The surface this binder covers is a stretch of beta strands and neighboring loops on single-stranded DNA-binding protein, where exposed aromatic rings sit among charged side chains. The binder is a 64-residue miniprotein that lays two helices across it.

The target sequence: MNKIAATGRVVADAELRFTAAGDPIASFRLASDVGFGDKKTTNWFACQIWGKRGEALAPHLTKGQQVTVFGQLTLREWTNKDGVKAISPDIRVDEIELQGGKQSTAPAKDGGSAPFHVTDEMIPF

The starting binder: SLEEEILFYEIKTNFYKDVLREIKEEKSPGALKQLKAYAKSMAEMLEYMRKEIEKMKAARAAAQ

Co-folded model of the target and the binder:
């Protein structure tokens, strides 16, 4: 058993899904920064809120929302194509606090620029 | 279970698509490098999960 507490921002609107049994699950990524300046790094946690609480909270978990989550951390192990073990940090959220207002960024735009979704499935690496 | 693994695969696939959009919007070279490394790791994890799901489907079919 563990209990992680992590503060950060919701990086994209939470998605509400339902299992085959009809159980709600709200999912989102939490960006938690560590360090300052050029040494700042971001930890991304995959967060899930199960049940009716998740269903009720999902509309409020929008991009830029500052939150603190409390829950159980799981380090999911997997093996990459080179045979090297890797981990993915997942949080099953037990409690969440919505902090202040959202972080708003974009100024208003006069005209639209077309989004460039040239290839959503591919990244040139 | 197979059903849970498929659910998490779909959730993480949507997360991956969001990261691709973040990369298009990111202007900081340091943050962009970190996002690209994260996206590459996510793509590899998704392929691993896809293969594991196919193994689970095959195992269930063989048990019939």
């Amino acid at each position: 058993m563990n209990k992680i507490a992590a503060t950060g921002r919701v990086v994209a609107d939470a998605e509400l899904r339902f299992t085959a049994a009809g159980d709600p699950i709200a999912s989102f990524r939490l960006a938690s920064d560590v360090g300052f300046g050029d040494k700042k790094t971001t930890n991304w946690f995959a967060c899930q809120i199960w049940g009716k609480r998740g269903e009720a909270l999902a509309p409020h978990l929008t991009k830029g929302q500052q939150v603190t989550v409390f829950g159980q951390l799981t380090l999911r192990e997997w093996t990459n194509k080179d045979g090297v073990k890797a981990i993915s940090p997942d949080i099953r959220v037990d409690e969440i606090e919505l902090q202040g207002g959202k972080q708003s960024t974009a100024p208003a735009k006069d005209g639209g620029s077309a989004p460039f979704h040239v290839t959503d499935e591919m990244i040139p690496f | 279970s197979l059903e849970e693994e498929i659910l998490f695969y779909e959730i993480k696939t949507n997360f991956y698509k969001d990261v691709l959009r973040e990369i298009k919007e990111e202007k900081s070279p340091g943050a962009l490098k970190q996002l690209k490394a994260y996206a590459k790791s996510m793509a590899e994890m998704l392929e691993y999960m896809r293969k594991e799901i196919e193994k689970m489907k095959a195992a269930r079919a063989a048990a019939q």

Every structure and every gain or loss here comes from a prediction model, with nothing measured at the bench. Each variant is built on the running best and compared with it.

## E5D

We begin in the binder's first helix, where Glu5 forms a salt bridge with the target's Arg76. E5D keeps the charge but shortens the side chain by one carbon. The calculation strongly disfavors it and cannot place the binder reliably. Perhaps aspartate falls short of the arginine.

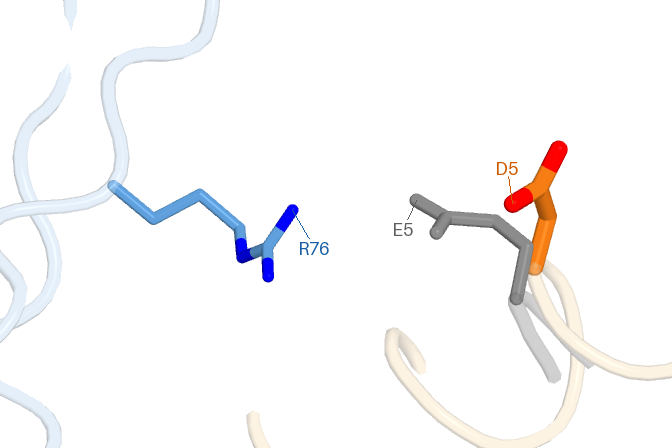
E5D near target Arg76, with the old side chain gray, the new one orange and target residues blue. In every panel, a dashed line is a polar contact in that particular model; the text goes by what most predictions agree on, which may be fewer bonds.

## K12Y

The binder's Lys12 pairs with the target's Asp90, and K12Y replaces it with a neutral aromatic. By the model, this variant is far more likely to bind, and it becomes the running best. Tyr12 hydrogen-bonds to Asp90 while resting against target Ala46 and Arg76. Elsewhere, binder Tyr38 meets target Arg29, and binder Glu44 loses its salt bridge to target Lys81. Tyrosine probably succeeds by filling space while still offering Asp90 a polar partner.

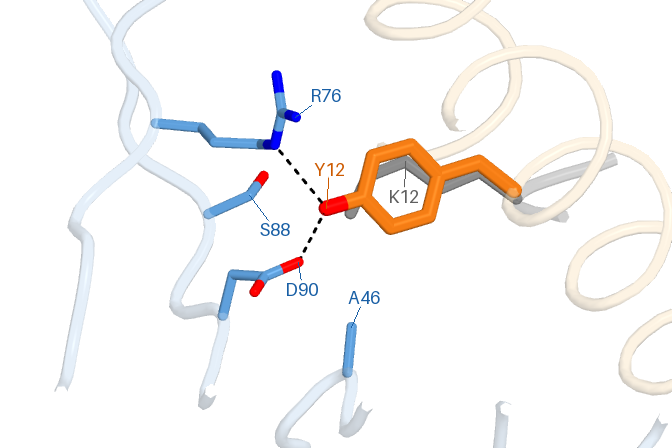
K12Y among target Ala46, Arg76, Ser88 and Asp90.

## Y12Q, F15Y and D18V

These swaps change that new tyrosine, along with Phe15, which lies over target Ser27, Phe28, Arg29 and Ala46, and Asp18, which touches target Ala12. The combination is heavily disfavored by the calculation. No dependable complex emerges, and this variant alone cannot tell us which swap is responsible.

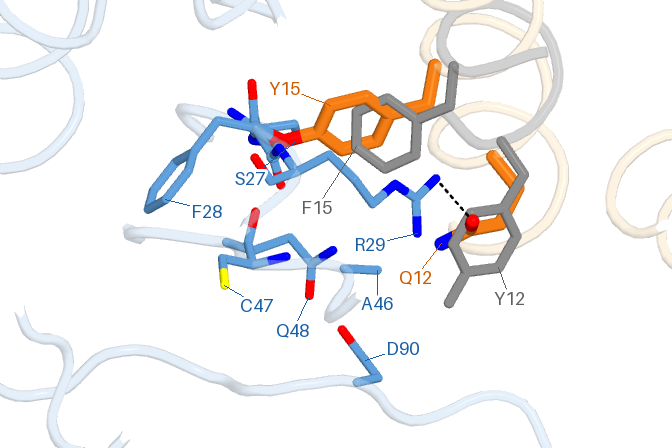
F15Y and Y12Q with target Ser27, Phe28, Arg29, Ala46 and Asp90.

## M45F

On the second helix, Met45 leans against the target's Trp78, and M45F puts a rigid ring there. Binding becomes less likely, by the model. Phe45 reaches target Arg76, Trp78 and Ser88, but binder Tyr12 slips off Arg76 and binder Tyr48 leaves target Thr79. The ring seems to win its contacts at its neighbors' expense.

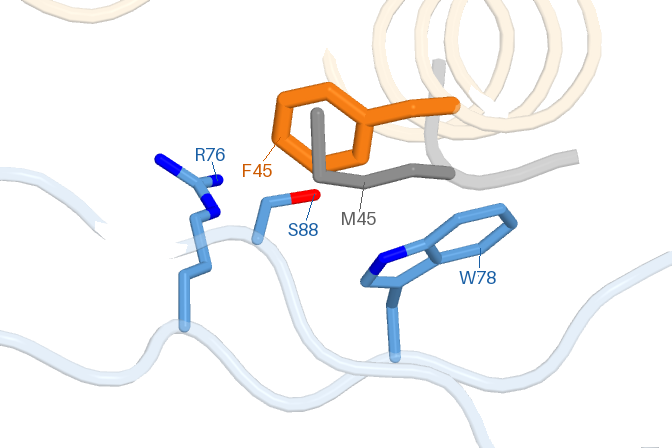
M45F beside target Arg76, Trp78 and Ser88.

## E22M

E22M removes the charge from the binder's Glu22, which forms a salt bridge with target Arg29. The model finds this variant much less likely to bind. Met22 only grazes target Val11, and although binder Tyr38 gains a hydrogen bond to Arg29, that apparently cannot replace the charge pair.

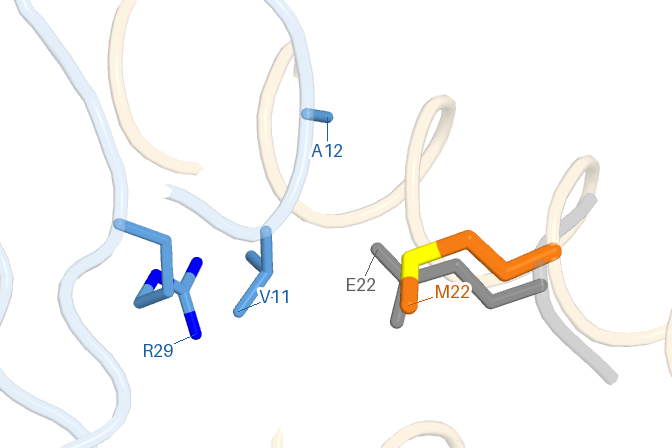
E22M with target Val11, Ala12 and Arg29.

## E5L, E25Y and M49L

Here the binder's Glu5 is paired with target Arg76, Glu25 is paired with target Lys63, and Met49 just brushes Arg76. The calculation disfavors swapping all three by a wide margin. None of the new side chains keeps a consistent contact, and binder Tyr12 no longer rests on Arg76. Losing two salt bridges is a plausible cause, though we cannot separate the effects.

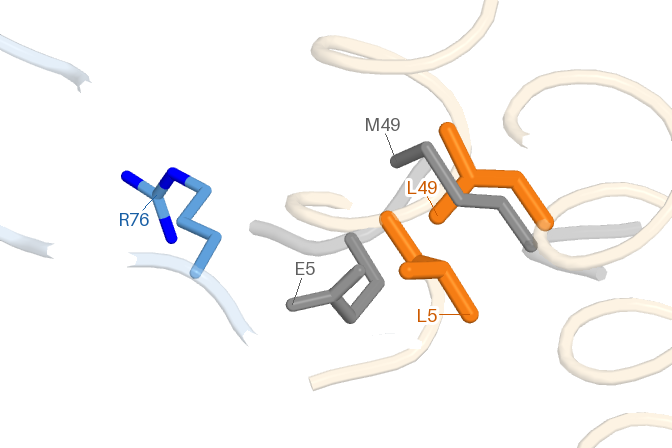
E5L and M49L around target Arg76.

## S41K

The binder's Ser41 hardly reaches target Trp78, and S41K gives it a long, positive side chain. By the model, binding is about as likely as before, so the running best stays. Lys41 lies along Trp78 and hydrogen-bonds to the backbone of target Ile87. Added contacts, then, need not improve the prediction.

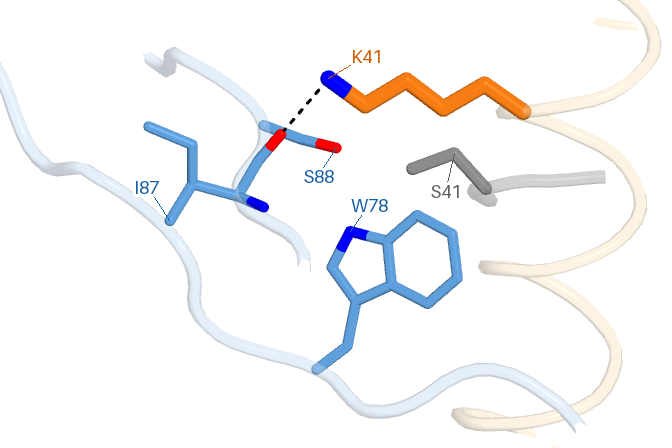
S41K near target Trp78, Ile87 and Ser88.

## N14S

In the running best, Asn14 sits against the target's Glu15. N14S trims it to serine. The calculation favors this swap, and we carry it forward alongside K12Y. Ser14 hydrogen-bonds to Glu15, while binder Glu10 loses its salt bridge with target Arg17. The small hydroxyl may simply be better placed for the carboxylate.

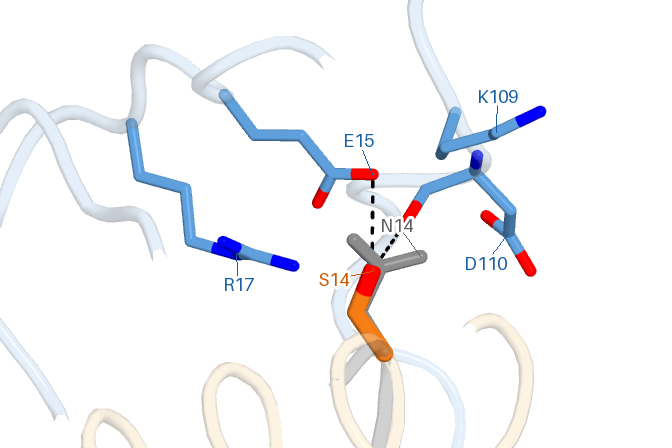
N14S near target Glu15 and Arg17, with the old binder laid onto the new pose.

## E5W

We return to the binder's Glu5 and its salt bridge with target Arg76, this time with tryptophan. The variant is less likely to bind, by the model. Trp5 finds no lasting partner, and binder Gln34 loses a hydrogen bond to the backbone of target Thr42. Taken with aspartate, this suggests the position needs both negative charge and reach.

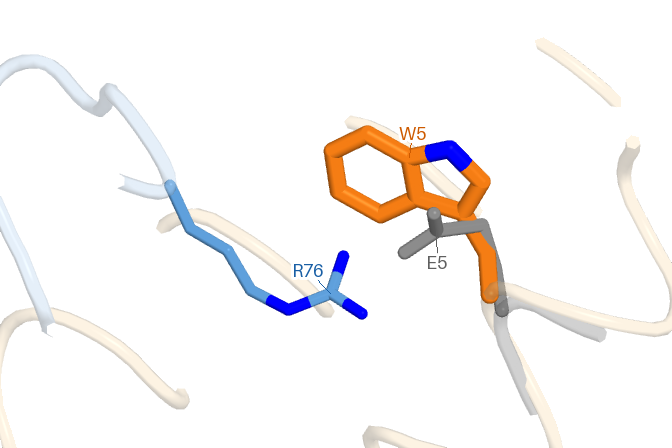
E5W beside target Arg76.

## Y9D, I23M and Q34K

The binder's Tyr9 and Ile23 have no regular contact with the target, whereas Gln34 hydrogen-bonds to the backbone of target Thr42. Swapping them together makes binding far less likely, by the model, and leaves the binder's position uncertain. Losing that hydrogen bond could matter, but so could changes to the binder's own fold.

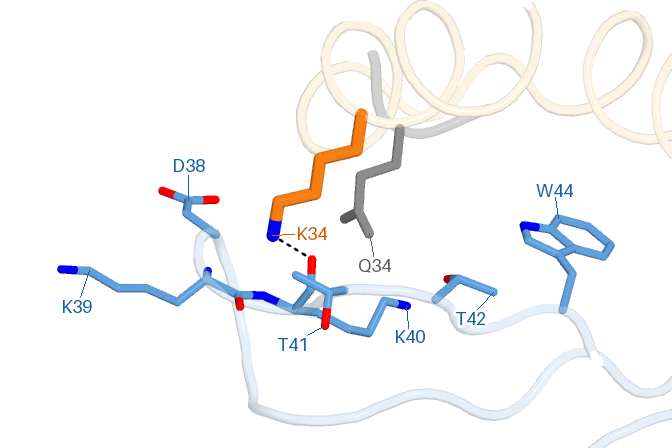
Q34K with target Lys40, Thr41, Thr42 and Trp44.

## E10R, Y12W and Y38F

At this stage, the binder's Glu10 lightly touches target Arg17, Tyr12 hydrogen-bonds to target Arg76 and Asp90, and Tyr38 rests against target Arg29 and Trp44. The calculation comes out strongly against this trio of swaps and gives no trustworthy arrangement. Two hydroxyls vanish and a positive charge arrives near Arg17, any of which might contribute.

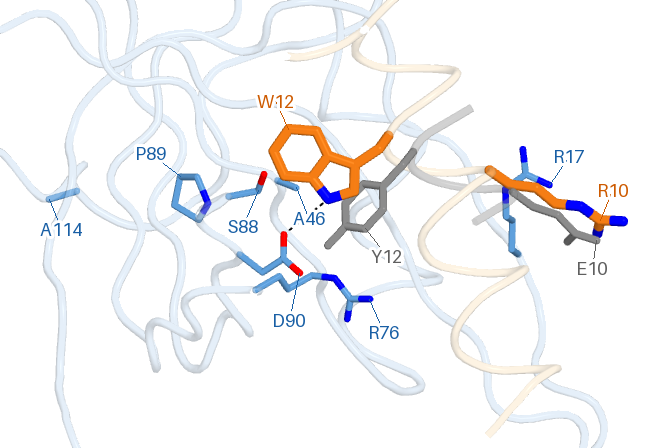
Y12W and E10R among target Arg17, Ala46, Arg76 and Asp90.

## V19A, R21K and S41N

The binder's Val19 skims target Arg29, Arg21 has no stable partner on the target, and Ser41 skims target Trp78. With all three swapped, the design is more likely to bind, by the model, and becomes the running best. Asn41 now sits against Trp78, while Ala19 and Lys21 behave much like their predecessors. Lysine at 41 also reached Trp78 without benefit, so the contacts do not explain the gain, and no single swap gets the credit.

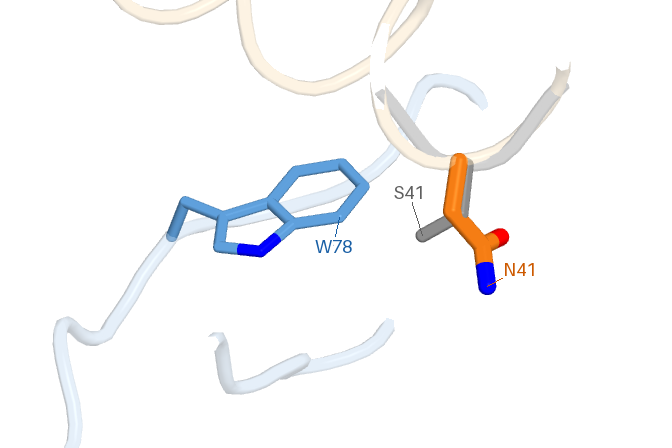
S41N next to target Trp78.

## L35D

Leu35 of the binder covers part of the target's Trp44, and L35D makes it short and charged. This is sharply disfavored by the calculation, which settles on no clear complex. A carboxylate is probably a poor substitute for leucine against an aromatic face, since it is costly to strip of water.

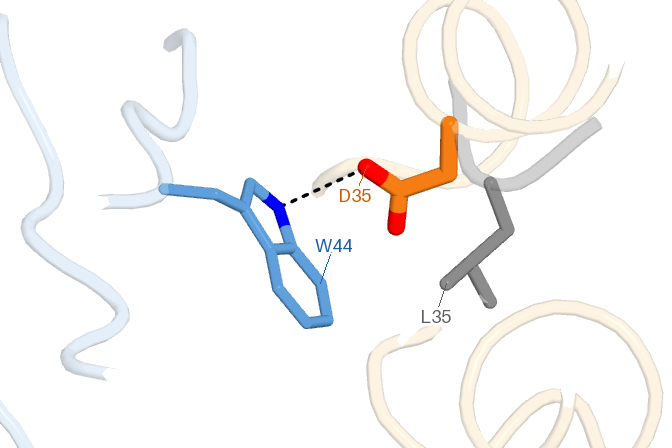
L35D beside target Trp44.

## Y48F

The binder's Tyr48 lies against target Trp78 and Thr79, and Y48F removes only its hydroxyl. The calculation is essentially indifferent, and we keep tyrosine. Phe48 touches the same two residues, suggesting that the ring supplies the contact.

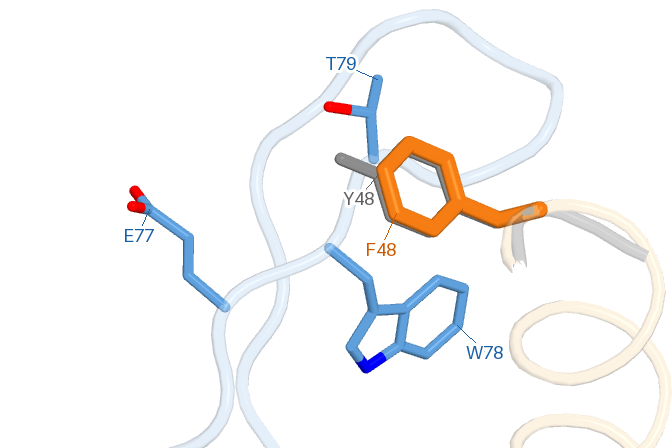
Y48F with target Glu77, Trp78 and Thr79.

## Q34H

Gln34 of the binder now touches target Thr41 and Trp44 and hydrogen-bonds to the backbone of Thr42. With Q34H, the model rates binding as less likely. His34 retains only the Trp44 contact, perhaps because its stiffer ring cannot reach the backbone as glutamine's flexible amide does.

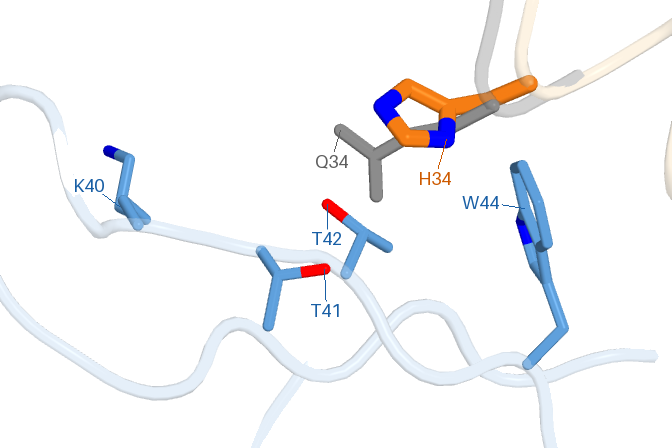
Q34H near target Lys40, Thr41, Thr42 and Trp44.

## M45L

M45L offers a branched aliphatic side chain where the binder's Met45 meets target Trp78. The variant is neither favored nor disfavored to any clear degree, so methionine stays. Leu45 keeps the Trp78 contact. A medium-sized hydrophobic residue seems to fit here more easily than phenylalanine does.

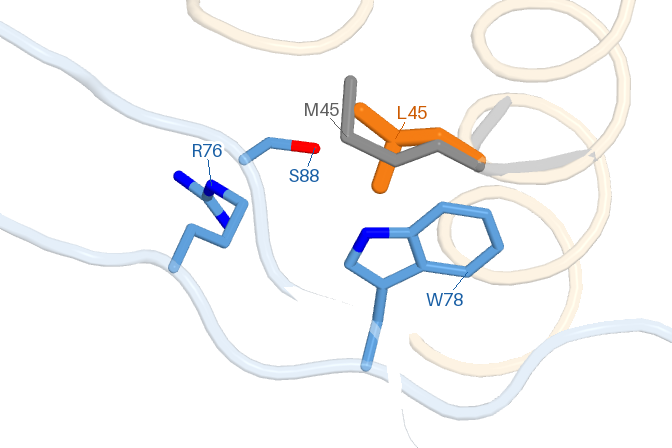
M45L beside target Arg76, Trp78 and Ser88.

## E22W

The binder's Glu22 touches target Val11 as well as pairing with Arg29. E22W makes it large and aromatic. By the model, binding is far less likely.

Yet Trp22 spreads over target Val11, Ala12, Arg29, Trp44 and Val118, and binder Asp18 takes up a salt bridge with Arg29. The first helix also rearranges its contacts: Leu7 and Glu10 gain some, but Phe8 leaves target Trp50, Phe15 leaves target Ser27, and Tyr12 loses its hydrogen bond to target Arg76. As with methionine, the likely lesson is that hydrophobic surface cannot replace this glutamate's charge pair.

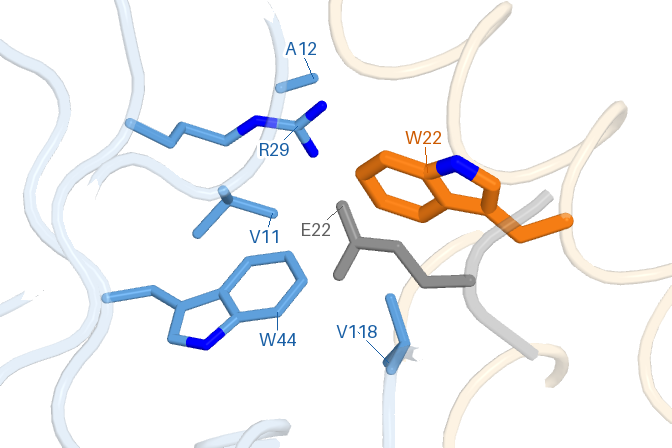
E22W among target Val11, Ala12, Arg29, Trp44 and Val118.

## Y12Q

Now Y12Q comes alone, replacing the binder tyrosine that rests on target Arg76 and hydrogen-bonds to both it and Asp90. The calculation strongly disfavors the swap and offers no reliable placement. Glutamine can hydrogen-bond too, so tyrosine's ring and reach probably matter. This swap might by itself account for the earlier result with F15Y and D18V.

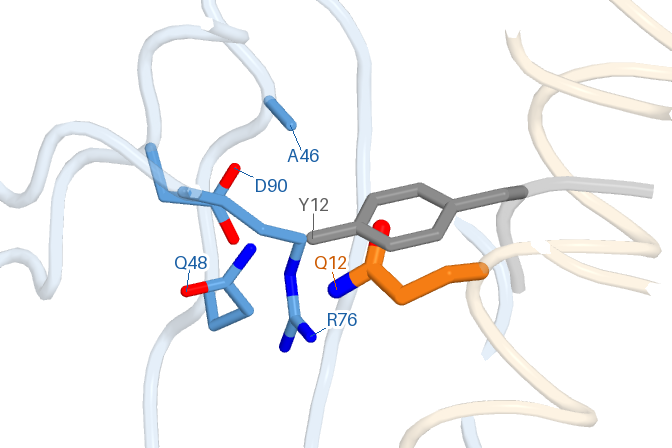
Y12Q with target Ala46, Gln48, Arg76 and Asp90, the variant laid onto the earlier design's pose.

## I11W, E22D and M45Q

The binder's Ile11 sits against target Arg17 and Ser27, Glu22 against target Val11 and Arg29, and Met45 against target Trp78. Swapped together, they leave the design much less likely to bind, by the model, with no well-defined complex. Crowding at 11, a shorter acid at 22 and added polarity at 45 are all possible causes.

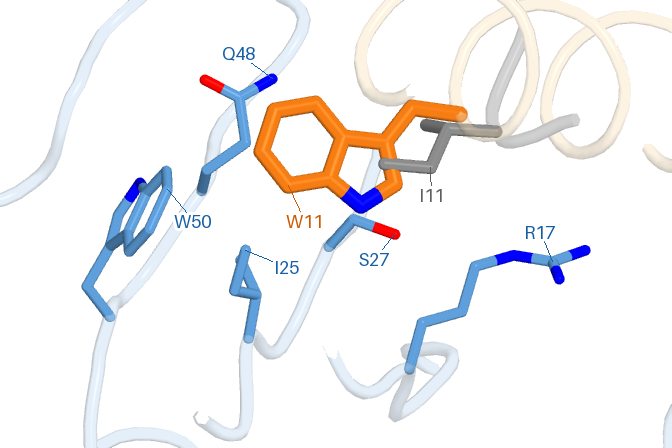
I11W near target Arg17, Ile25, Ser27, Gln48 and Trp50.

## What the predictions favor

The best design overall carries K12Y, N14S, V19A, R21K and S41N. The model is confident of its interface and finds it far more likely to bind than the starting design.

Its sequence: SLEEEILFYEIYTSFYKDALKEIKEEKSPGALKQLKAYAKNMAEMLEYMRKEIEKMKAARAAAQ

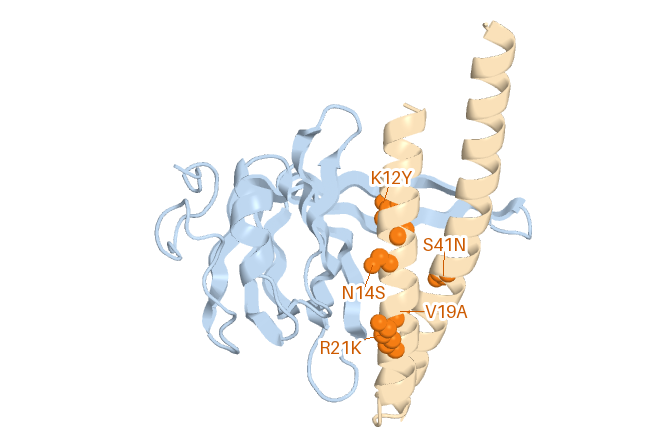
The whole final complex, with the target pale blue, the binder pale orange and side chains that differ from the start as orange spheres.

On the binder's first helix, the predictions favor tyrosine at 12, bridging target Arg76 and Asp90, and serine at 14, facing target Glu15. They also favor glutamates at 5 and 22, paired with target Arg76 and Arg29. Binder Phe8, Ile11 and Phe15 line the strands between, though none is tested alone.

On the second helix, they favor covering the target's two tryptophans. At Trp44, that means hydrophobic Leu35, alongside Tyr38 and a Gln34 that reaches the target backbone. At Trp78, it means methionine or leucine at binder position 45 and tyrosine or phenylalanine at 48, with some freedom at 41.

The predictions argue against shortening Glu5, neutralizing Glu5 or Glu22, trading Tyr12 for glutamine or Gln34 for histidine, and putting an acid at 35. Added bulk also deserves caution: large rings at 22 and 45 touch more of the target, yet cost contacts elsewhere and make predicted binding less likely.